The site on nucleoside diphosphate kinase poses a mixed chemical problem: exposed aromatic rings lie among acidic and basic side chains, so a binder must cover greasy surface while accommodating charges of both signs. The starting point is a helical minibinder of 81 residues.

Target sequence: MAERTLIIVKPDGLQRRLAGEIISRFEKKGLKLVAAKLMRLSLSLAQKHYEIHRGKDFFDRAVDYISSGPVLAVVLEGPKVIEITRKMMGATFGFNADAGTIRGDYSMAYLNIVHGSDSVESAQREIPLYFTPDEILDYQMPDEKWM

Starting binder: GFFDDMEREFERFFDEQGGSPNEREFQRFGRKMYREMKREQPKLPPEERRKFEREFNDILYSLAERFLKRMEEAAARRRRR

Structure prediction before any mutation:
């Protein structure tokens, strides 16, 4: 019923102290935080995350990068959350991202500080890699009536 | 098609740099290609637009990988001198 997406503040985003800013933007938009975890990806988990890119020449660099340091993994919930978060993050490369988007405001390079699921199908595959059902909380926010 | 043209444009771009990798020029190339992708994407049926954008991002990552490797090679050559 409720749509969910996986957001990961990547190692560069965390090391630049952008995790709070990134999560704050999503919360202020009205998206509900239903799971969160500070973690380091194993090599195996990083490979599973990028499985759809296995065989591409950038696969190894991507895997090495996302597993190179701690990340903040979160699940956000809300109507059209995937479309909304993708718009809020901006274009994949920071130099293409519009001002006002997370990447446009904070990223200038190929390292792009944040991951967000790009479809419902991707979210359904990605979220279970990071969270068990027990780690995803079902609760009501007082401001849901304004949605 | 579009993506073959993108690859050819990258080869031309890189040849014009004379083998001296320049991040500013790669970003200019990336911005040009992104504008062209955004021009072409709405011409597709809505259900194909996500796949088109995914392919664009994959190819630009691949081109960035080639660029980064050349930057690393150039830096390594300077260190050995």
């Amino acid at each position: 019923m409720a749509e969910r997406t996986l957001i990961i503040v990547k190692p560069d985003g965390l090391q630049r102290r952008l995790a709070g800013e990134i999560i704050s933007r999503f919360e202020k938009k009205g998206l509900k935080l239903v799971a969160a975890k500070l973690m380091r990806l194993s090599l195996s988990l990083a490979q599973k995350h990028y499985e759809i890119h296995r065989g591409k020449d950038f696969f190894d660099r991507a895997v090495d990068y996302i597993s190179s340091g701690p990340v903040l993994a979160v699940v956000l919930e809300g109507p059209k959350v995937i479309e909304i978060t993708r718009k809020m993050m901006g274009a994949t490369f920071g130099f293409n991202a519009d001002a006002g988007t997370i990447r446009g405001d904070y990223s200038m390079a190929y390292l792009n500080i944040v991951h967000g699921s790009d479809s419902v199908e991707s979210a359904q595959r990605e979220i279970p890699l990071y969270f068990t059902p027990d780690e995803i909380l079902d609760y009501q926010m007082p401001d849901e009536k304004w949605m | 098609g579009f993506f073959d043209d993108m690859e050819r444009e990258f080869e031309r771009f890189f040849d014009e740099q004379g083998g001296s990798p320049n991040e500013r020029e790669f970003q200019r190339f990336g911005r040009k290609m992104y504008r062209e992708m955004k021009r072409e994407q709405p011409k597709l049926p809505p259900e194909e637009r996500r796949k088109f954008e995914r392919e664009f991002n994959d190819i630009l990552y691949s081109l960035a990988e080639r660029f980064l490797k050349r930057m690393e090679e150039a830096a390594a050559r300077r260190r050995r001198r």

The binder's helix 2 lies against target Phe95, Asn96 and Tyr110, while helix 3 runs from target Asp118 past Thr92 and Phe93 to Phe58 and Arg61. Nothing here is measured experimentally; structures and binding effects alike are computational predictions. Each candidate is made from, and compared with, the best design so far, called the template.

## Candidate 1

R50E, E53H, D58N and L60Y are predicted to be strongly deleterious. In the template, binder Asp58 pairs with target Lys56, and binder Leu60 rests on target Phe93. Removing that charge and enlarging the leucine may both hurt, but the variant cannot be placed reliably, so its contacts are unknown.

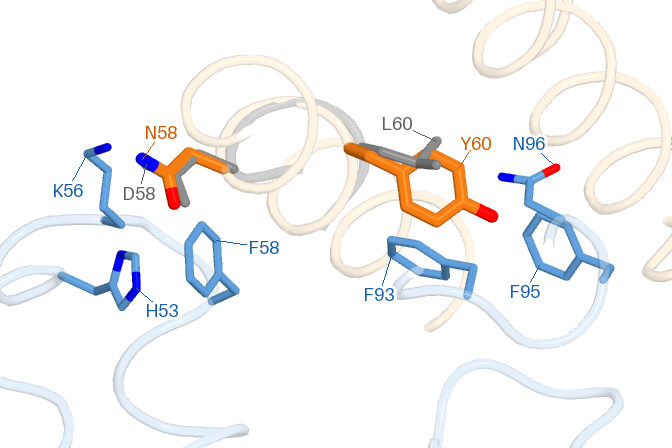
L60Y and D58N, overlaid on the template's pose near target Lys56 and Phe93, with old side chains gray, new ones orange and target residues blue. Here and below, any dashes link polar atoms that lie close in one sampled model; the text counts only contacts that most of the models share.

## Candidate 2

With Q27A, Y34M and L60M, the modelled interface deteriorates sharply. Binder Gln27 normally touches target Phe95 and hydrogen-bonds to the target's Met108 backbone, while binder Tyr34 covers target Ala91 and Asn96. Helix 2 may lose its footing, though no dependable pose emerges to confirm it.

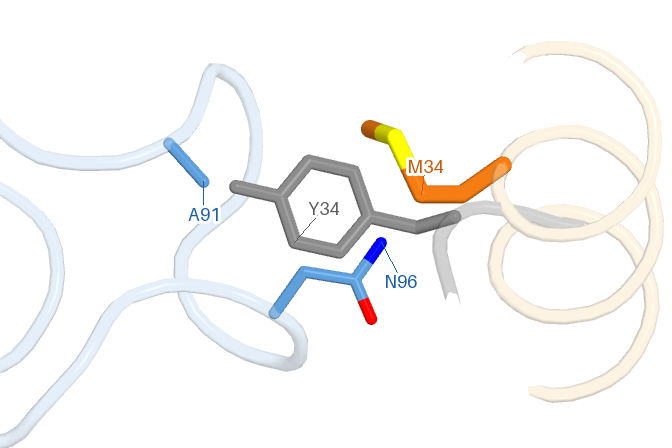
Y34M beside target Ala91 and Asn96.

## Candidate 3

E7K, N57D and L60M are predicted to stabilize the complex, and all enter the template. Binder Asp57 keeps the asparagine's hydrogen bond to target Thr92, methionine replaces leucine against target Phe93, and binder Lys7, on helix 1, has no lasting partner. These essentially unchanged contacts do not explain the gain.

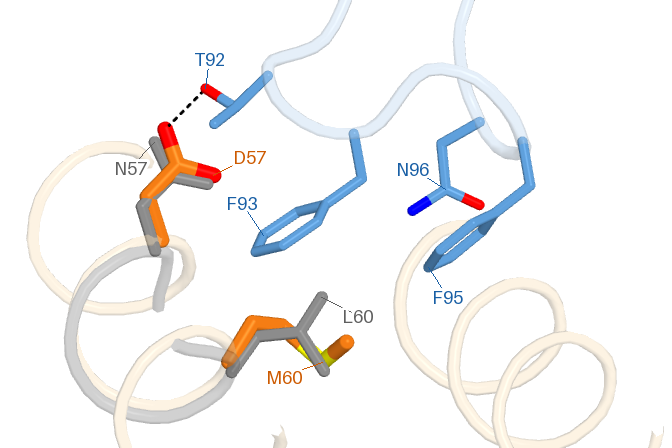
N57D and L60M with target Thr92, Phe93 and Phe95.

## Candidate 4

Y61A with E65N is predicted to be neutral, so the template stands. Alanine retains target Phe58 but gives up the tyrosine's contacts with target Thr92, Phe93, Tyr110 and Asn112. Asparagine trades a salt bridge for hydrogen bonds to target Arg61 and the target's Asp57 backbone. Either the ring is dispensable or those bonds compensate.

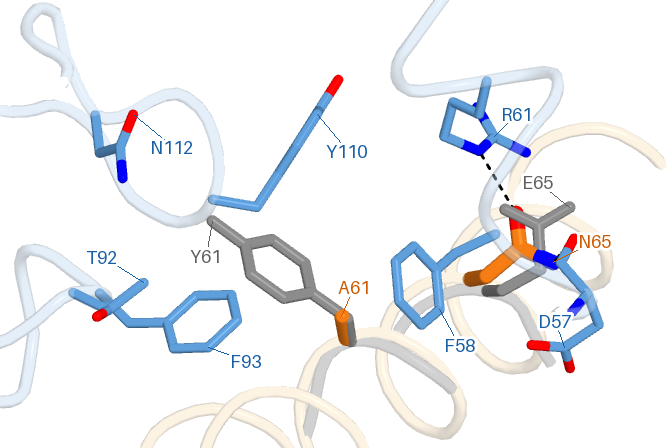
E65N and Y61A among target Asp57, Phe58, Arg61 and Phe93.

## Candidate 5

The design carrying D57T, Y61L and E72K is predicted to bind much more weakly. Threonine still touches target Thr92 but loses the hydrogen bond, leucine keeps only target Phe58 and Phe93, and lysine abandons the salt bridge to target Arg61. Polar links disappear along helix 3, and their costs cannot be separated.

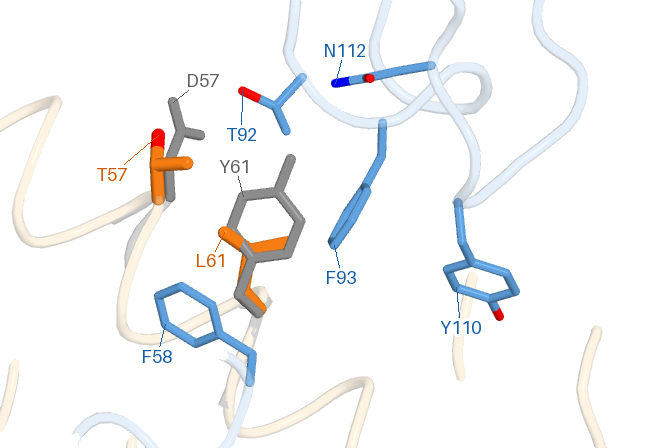
Y61L and D57T facing target Phe58, Thr92 and Phe93.

## Candidate 6

R50N, D58Y, M60V and E65K are predicted to destabilize the complex severely. The acids that pair with target Lys56 and Arg61 are gone, and the side chain facing target Phe93 is shorter. Poorer charge matching is a plausible cause, but there is no trustworthy geometry to inspect.

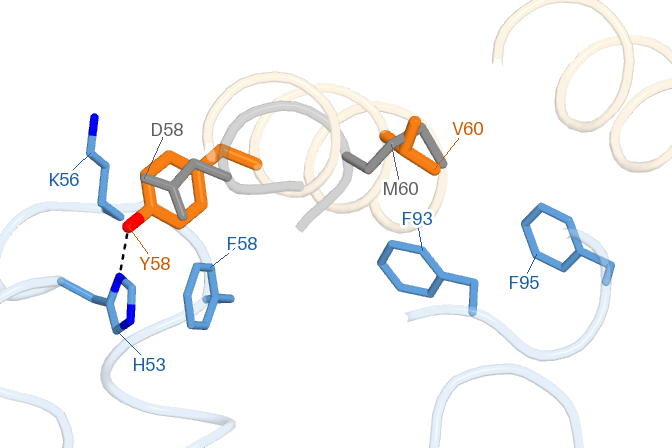
D58Y and M60V near target Lys56, Phe58 and Phe93.

## Candidate 7

E23D, R66Y and E72K leave the modelled interface about as good as before, and are not kept. Binder Asp23 gains a hydrogen bond to target Tyr110, while binder Tyr66 finds no partner. The salt bridge from binder position 72 to target Arg61 vanishes again, suggesting that it is expendable or can be offset.

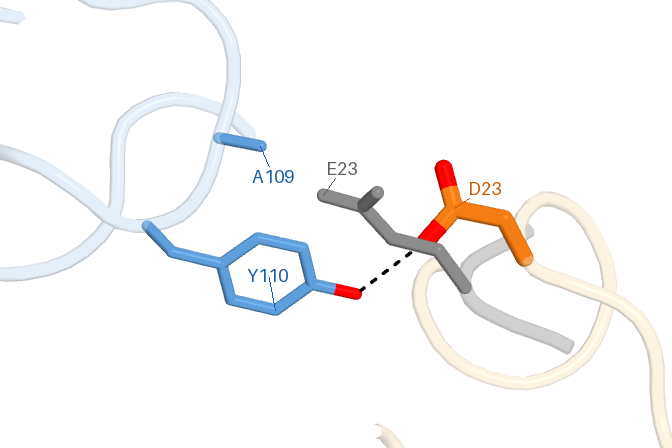
E23D beside target Ala109 and Tyr110.

## Candidate 8

Together, E23Q, R31P, S62R and R66L are predicted to be highly deleterious. Binder Ser62 hydrogen-bonds to target Asp57; arginine loses that bond and brings positive charge close to target Lys56. Binder Pro31 still meets target Phe95 but, lacking an amide hydrogen, may weaken helix 2. The other new side chains do not engage the target.

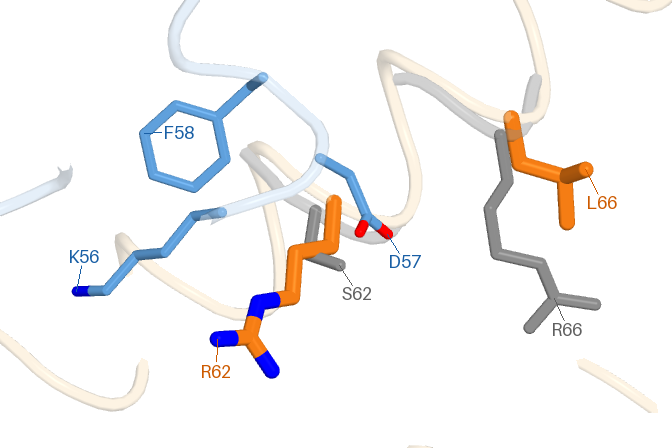
S62R and R66L with target Lys56, Asp57 and Phe58.

## Candidate 9

The modelled interface deteriorates with F26M and Y61I. Binder position 26 only grazes the target, before and after. Isoleucine keeps target Phe58 and Phe93 but loses Thr92, Tyr110 and Asn112. Since alanine was tolerated here alongside E65N, the β-branched shape may matter more than the missing contacts.

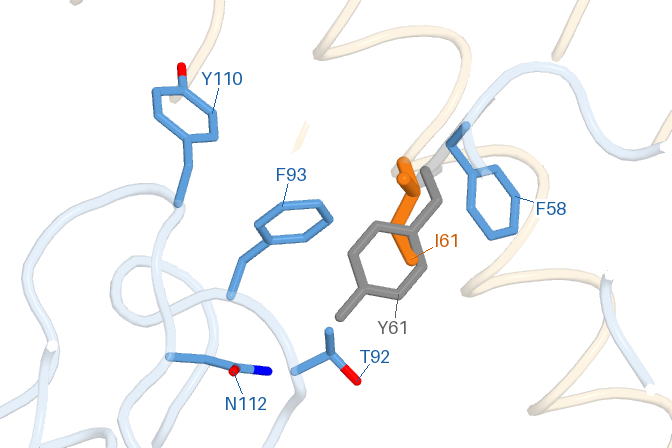
Y61I among target Phe58, Thr92, Phe93 and Asn112.

## Candidate 10

Q27V, D57S and S62K give a design predicted to bind far more weakly. Each removes a hydrogen bond to the target: to the Met108 backbone, Thr92 and Asp57, respectively. Valine still lies against target Phe95, but the serine and lysine make only glancing contact, probably too little to repay those losses.

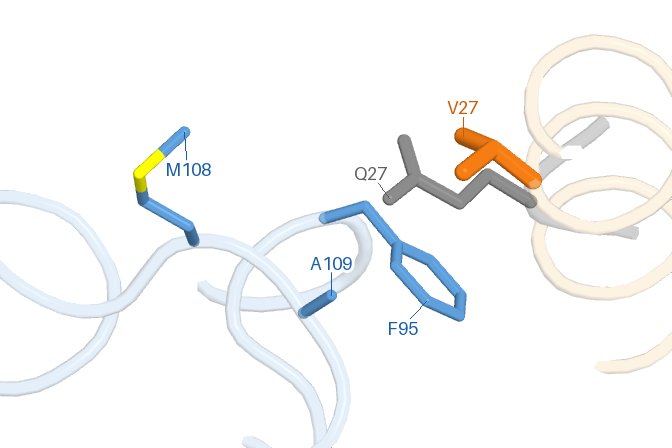
Q27V near target Phe95, Met108 and Ala109.

## Candidate 11

R50L and L63A are predicted to be beneficial, and both are carried forward. Binder position 50 moves from target Ser119 to Asp118, and binder Arg54, one helical turn along, gains a hydrogen bond to target Ser122. Leucine may help that arginine settle. Binder Ala63 has no persistent target contact, though an indirect contribution remains possible.

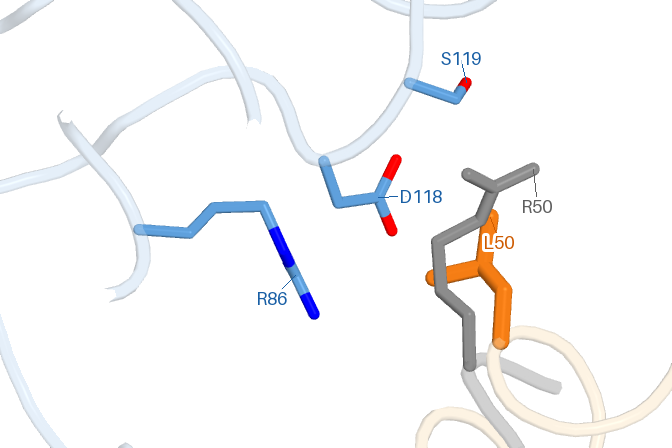
R50L with target Arg86, Asp118 and Ser119.

## Candidate 12

L50R, Y61Q, A64V and E65D are predicted to destabilize the complex greatly. Binder Arg50 pairs with target Glu83, and binder Gln61 swaps aromatic packing for hydrogen bonds to target Lys10 and Asn112. The binder shifts, and its Leu68 and Glu72 leave target Arg61. The new polar bonds apparently come at the expense of overall fit.

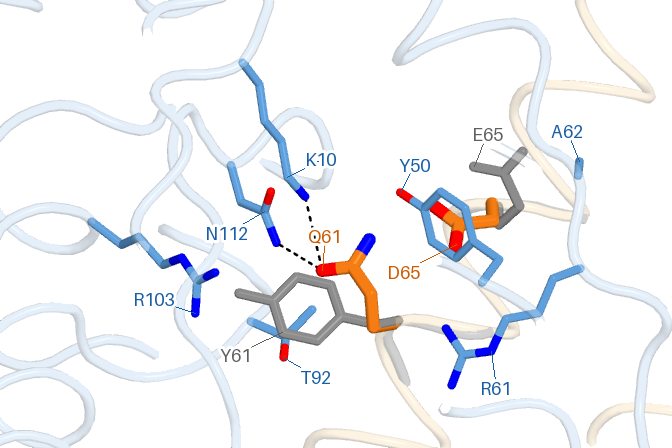
Y61Q and E65D near target Lys10, Arg61 and Asn112, with the old binder overlaid on the new pose.

## Candidate 13

The predicted effect of Y61F and E65D is neutral, leaving the template unchanged. Phenylalanine preserves the packing against target Phe58, Thr92 and Phe93, so the hydroxyl seems unnecessary. Aspartate keeps the salt bridge to target Arg61, although it sits near the like charge of target Asp57.

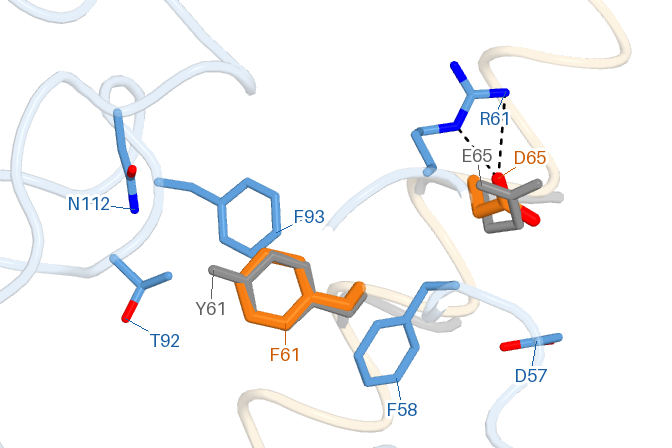
Y61F and E65D facing target Asp57, Phe58, Arg61 and Phe93.

## Candidate 14

With E23K, E53K, R54M and E72D, the modelled interface deteriorates badly. Binder Lys53 faces target Arg86 with a like charge where glutamate made a salt bridge. Methionine cannot reproduce binder Arg54's bonds to target Asp118, Ser119 and Ser122, and the shorter binder Asp72 scarcely reaches target Arg61. Broken charge pairing is the likeliest explanation.

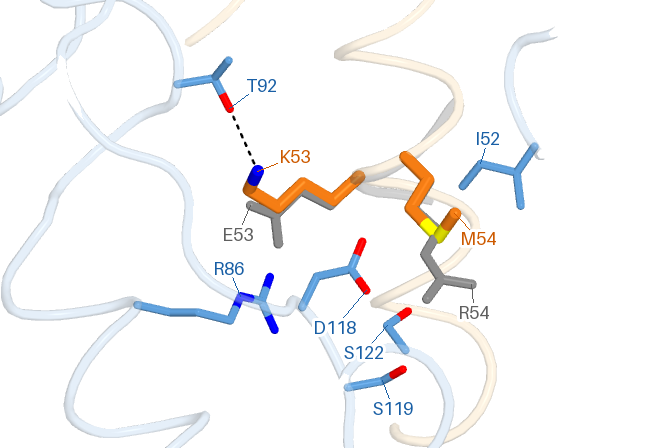
R54M and E53K beside target Arg86, Asp118 and Ser122.

## Candidate 15

The combination S20D, Y61A, A64V and E65N is predicted to bind more tightly and becomes the template. Binder Val64 reaches target Phe95 as well as Phe93 and Tyr110, and binder Ala61 touches target Phe58 and Phe93. Binder Asn65 again bonds to target Arg61 and the target's Asp57 backbone, while binder Glu23 and Gln27 engage target Tyr110.

Y61A with E65N was neutral earlier, so valine's extra hydrophobic coverage is an attractive explanation. However, the template has changed since, and S20D, in a loop without target contacts, is not tested separately.

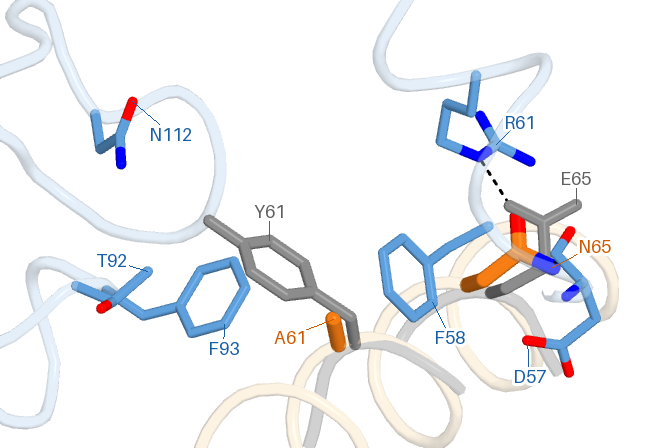
E65N and Y61A with target Asp57, Phe58, Arg61 and Phe93.

## Candidate 16

D57P and A61M are predicted to be severely deleterious. Methionine meets the same target rings as alanine, whereas proline loses the hydrogen bond to target Thr92. The nearby salt bridges to target Arg86 and Asp118 also break, consistent with proline disturbing this stretch of helix 3.

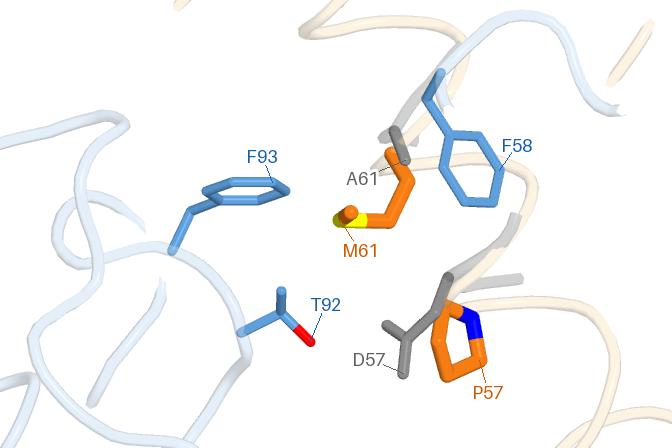
A61M and D57P near target Phe58, Thr92 and Phe93.

## Candidate 17

Much weaker binding is predicted for Y34I, L50R, E53G and V64I. Binder Ile34 loses target Ala91, binder Arg50 moves from target Asp118 to Ser119, and binder Ile64 loses target Phe95. Glycine deletes the salt bridge to target Arg86 and may loosen the helix. A new pairing of binder Lys38 with target Asp98 evidently does not compensate.

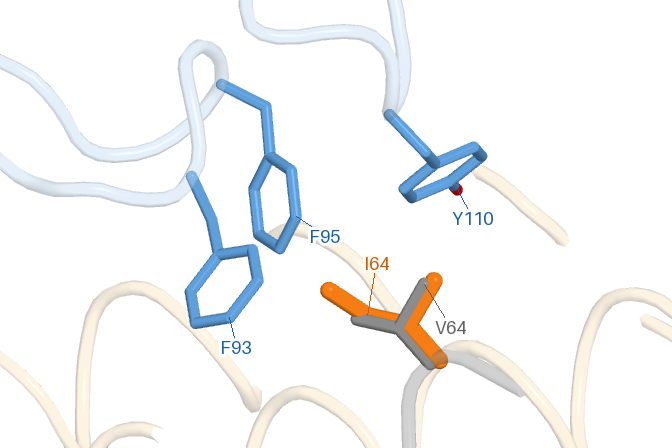
V64I among target Phe93, Phe95 and Tyr110.

## Candidate 18

E25L, M37A, A61Y and N65H are predicted to be neutral and are not adopted. Tyrosine regains target Thr92, and histidine reproduces the asparagine's hydrogen bonds to target Arg61 and the target's Asp57 backbone, which may explain the tolerance. Neither helix 2 substitution engages the target.

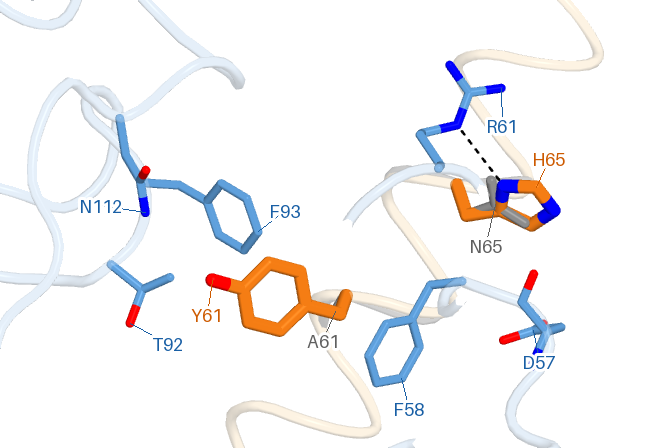
N65H and A61Y beside target Asp57, Phe58, Arg61 and Thr92.

## The resulting design

Candidate 15 is the best overall and is predicted to bind far more tightly than the start. It carries E7K, S20D, R50L, N57D, L60M, Y61A, L63A, A64V and E65N.

Final sequence: GFFDDMKREFERFFDEQGGDPNEREFQRFGRKMYREMKREQPKLPPEERLKFEREFDDIMASAVNRFLKRMEEAAARRRRR

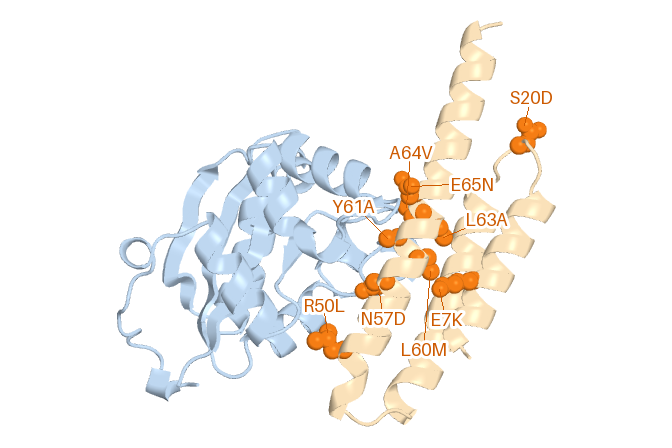
The whole final complex, with the target pale blue, the binder pale orange and side chains that differ from the start as orange spheres.

## What the target wants

The predictions favor a hydrophobic center, with binder Met60, Ala61 and Val64 covering target Phe58, Phe93 and Phe95, and binder Phe26, Phe67 and Leu68 against target Tyr110. On helix 2, binder Gln27, Arg31 and Tyr34 extend the coverage over target Phe95 and Asn96. Binder position 61 accepts an aromatic ring, or alanine alongside Asn65; leucine, isoleucine, methionine and glutamine appear there only in poorer candidates.

Around that center, the models prefer matched polar partners: binder Glu53 for target Arg86, binder Arg54 with neighboring Leu50 for target Asp118, and binder Asp58 for target Lys56. They also favor hydrogen bonds from binder Asp57 to target Thr92 and from binder Ser62 to target Asp57, with an acid or neutral acceptor at binder position 65 for target Arg61.

Because substitutions always come in groups, these individual preferences are inferences. On that basis, the predictions argue against proline within the interface helices, positive charge beside target Lys56 or Arg86, and giving up the short hydrogen bonds that flank the hydrophobic center.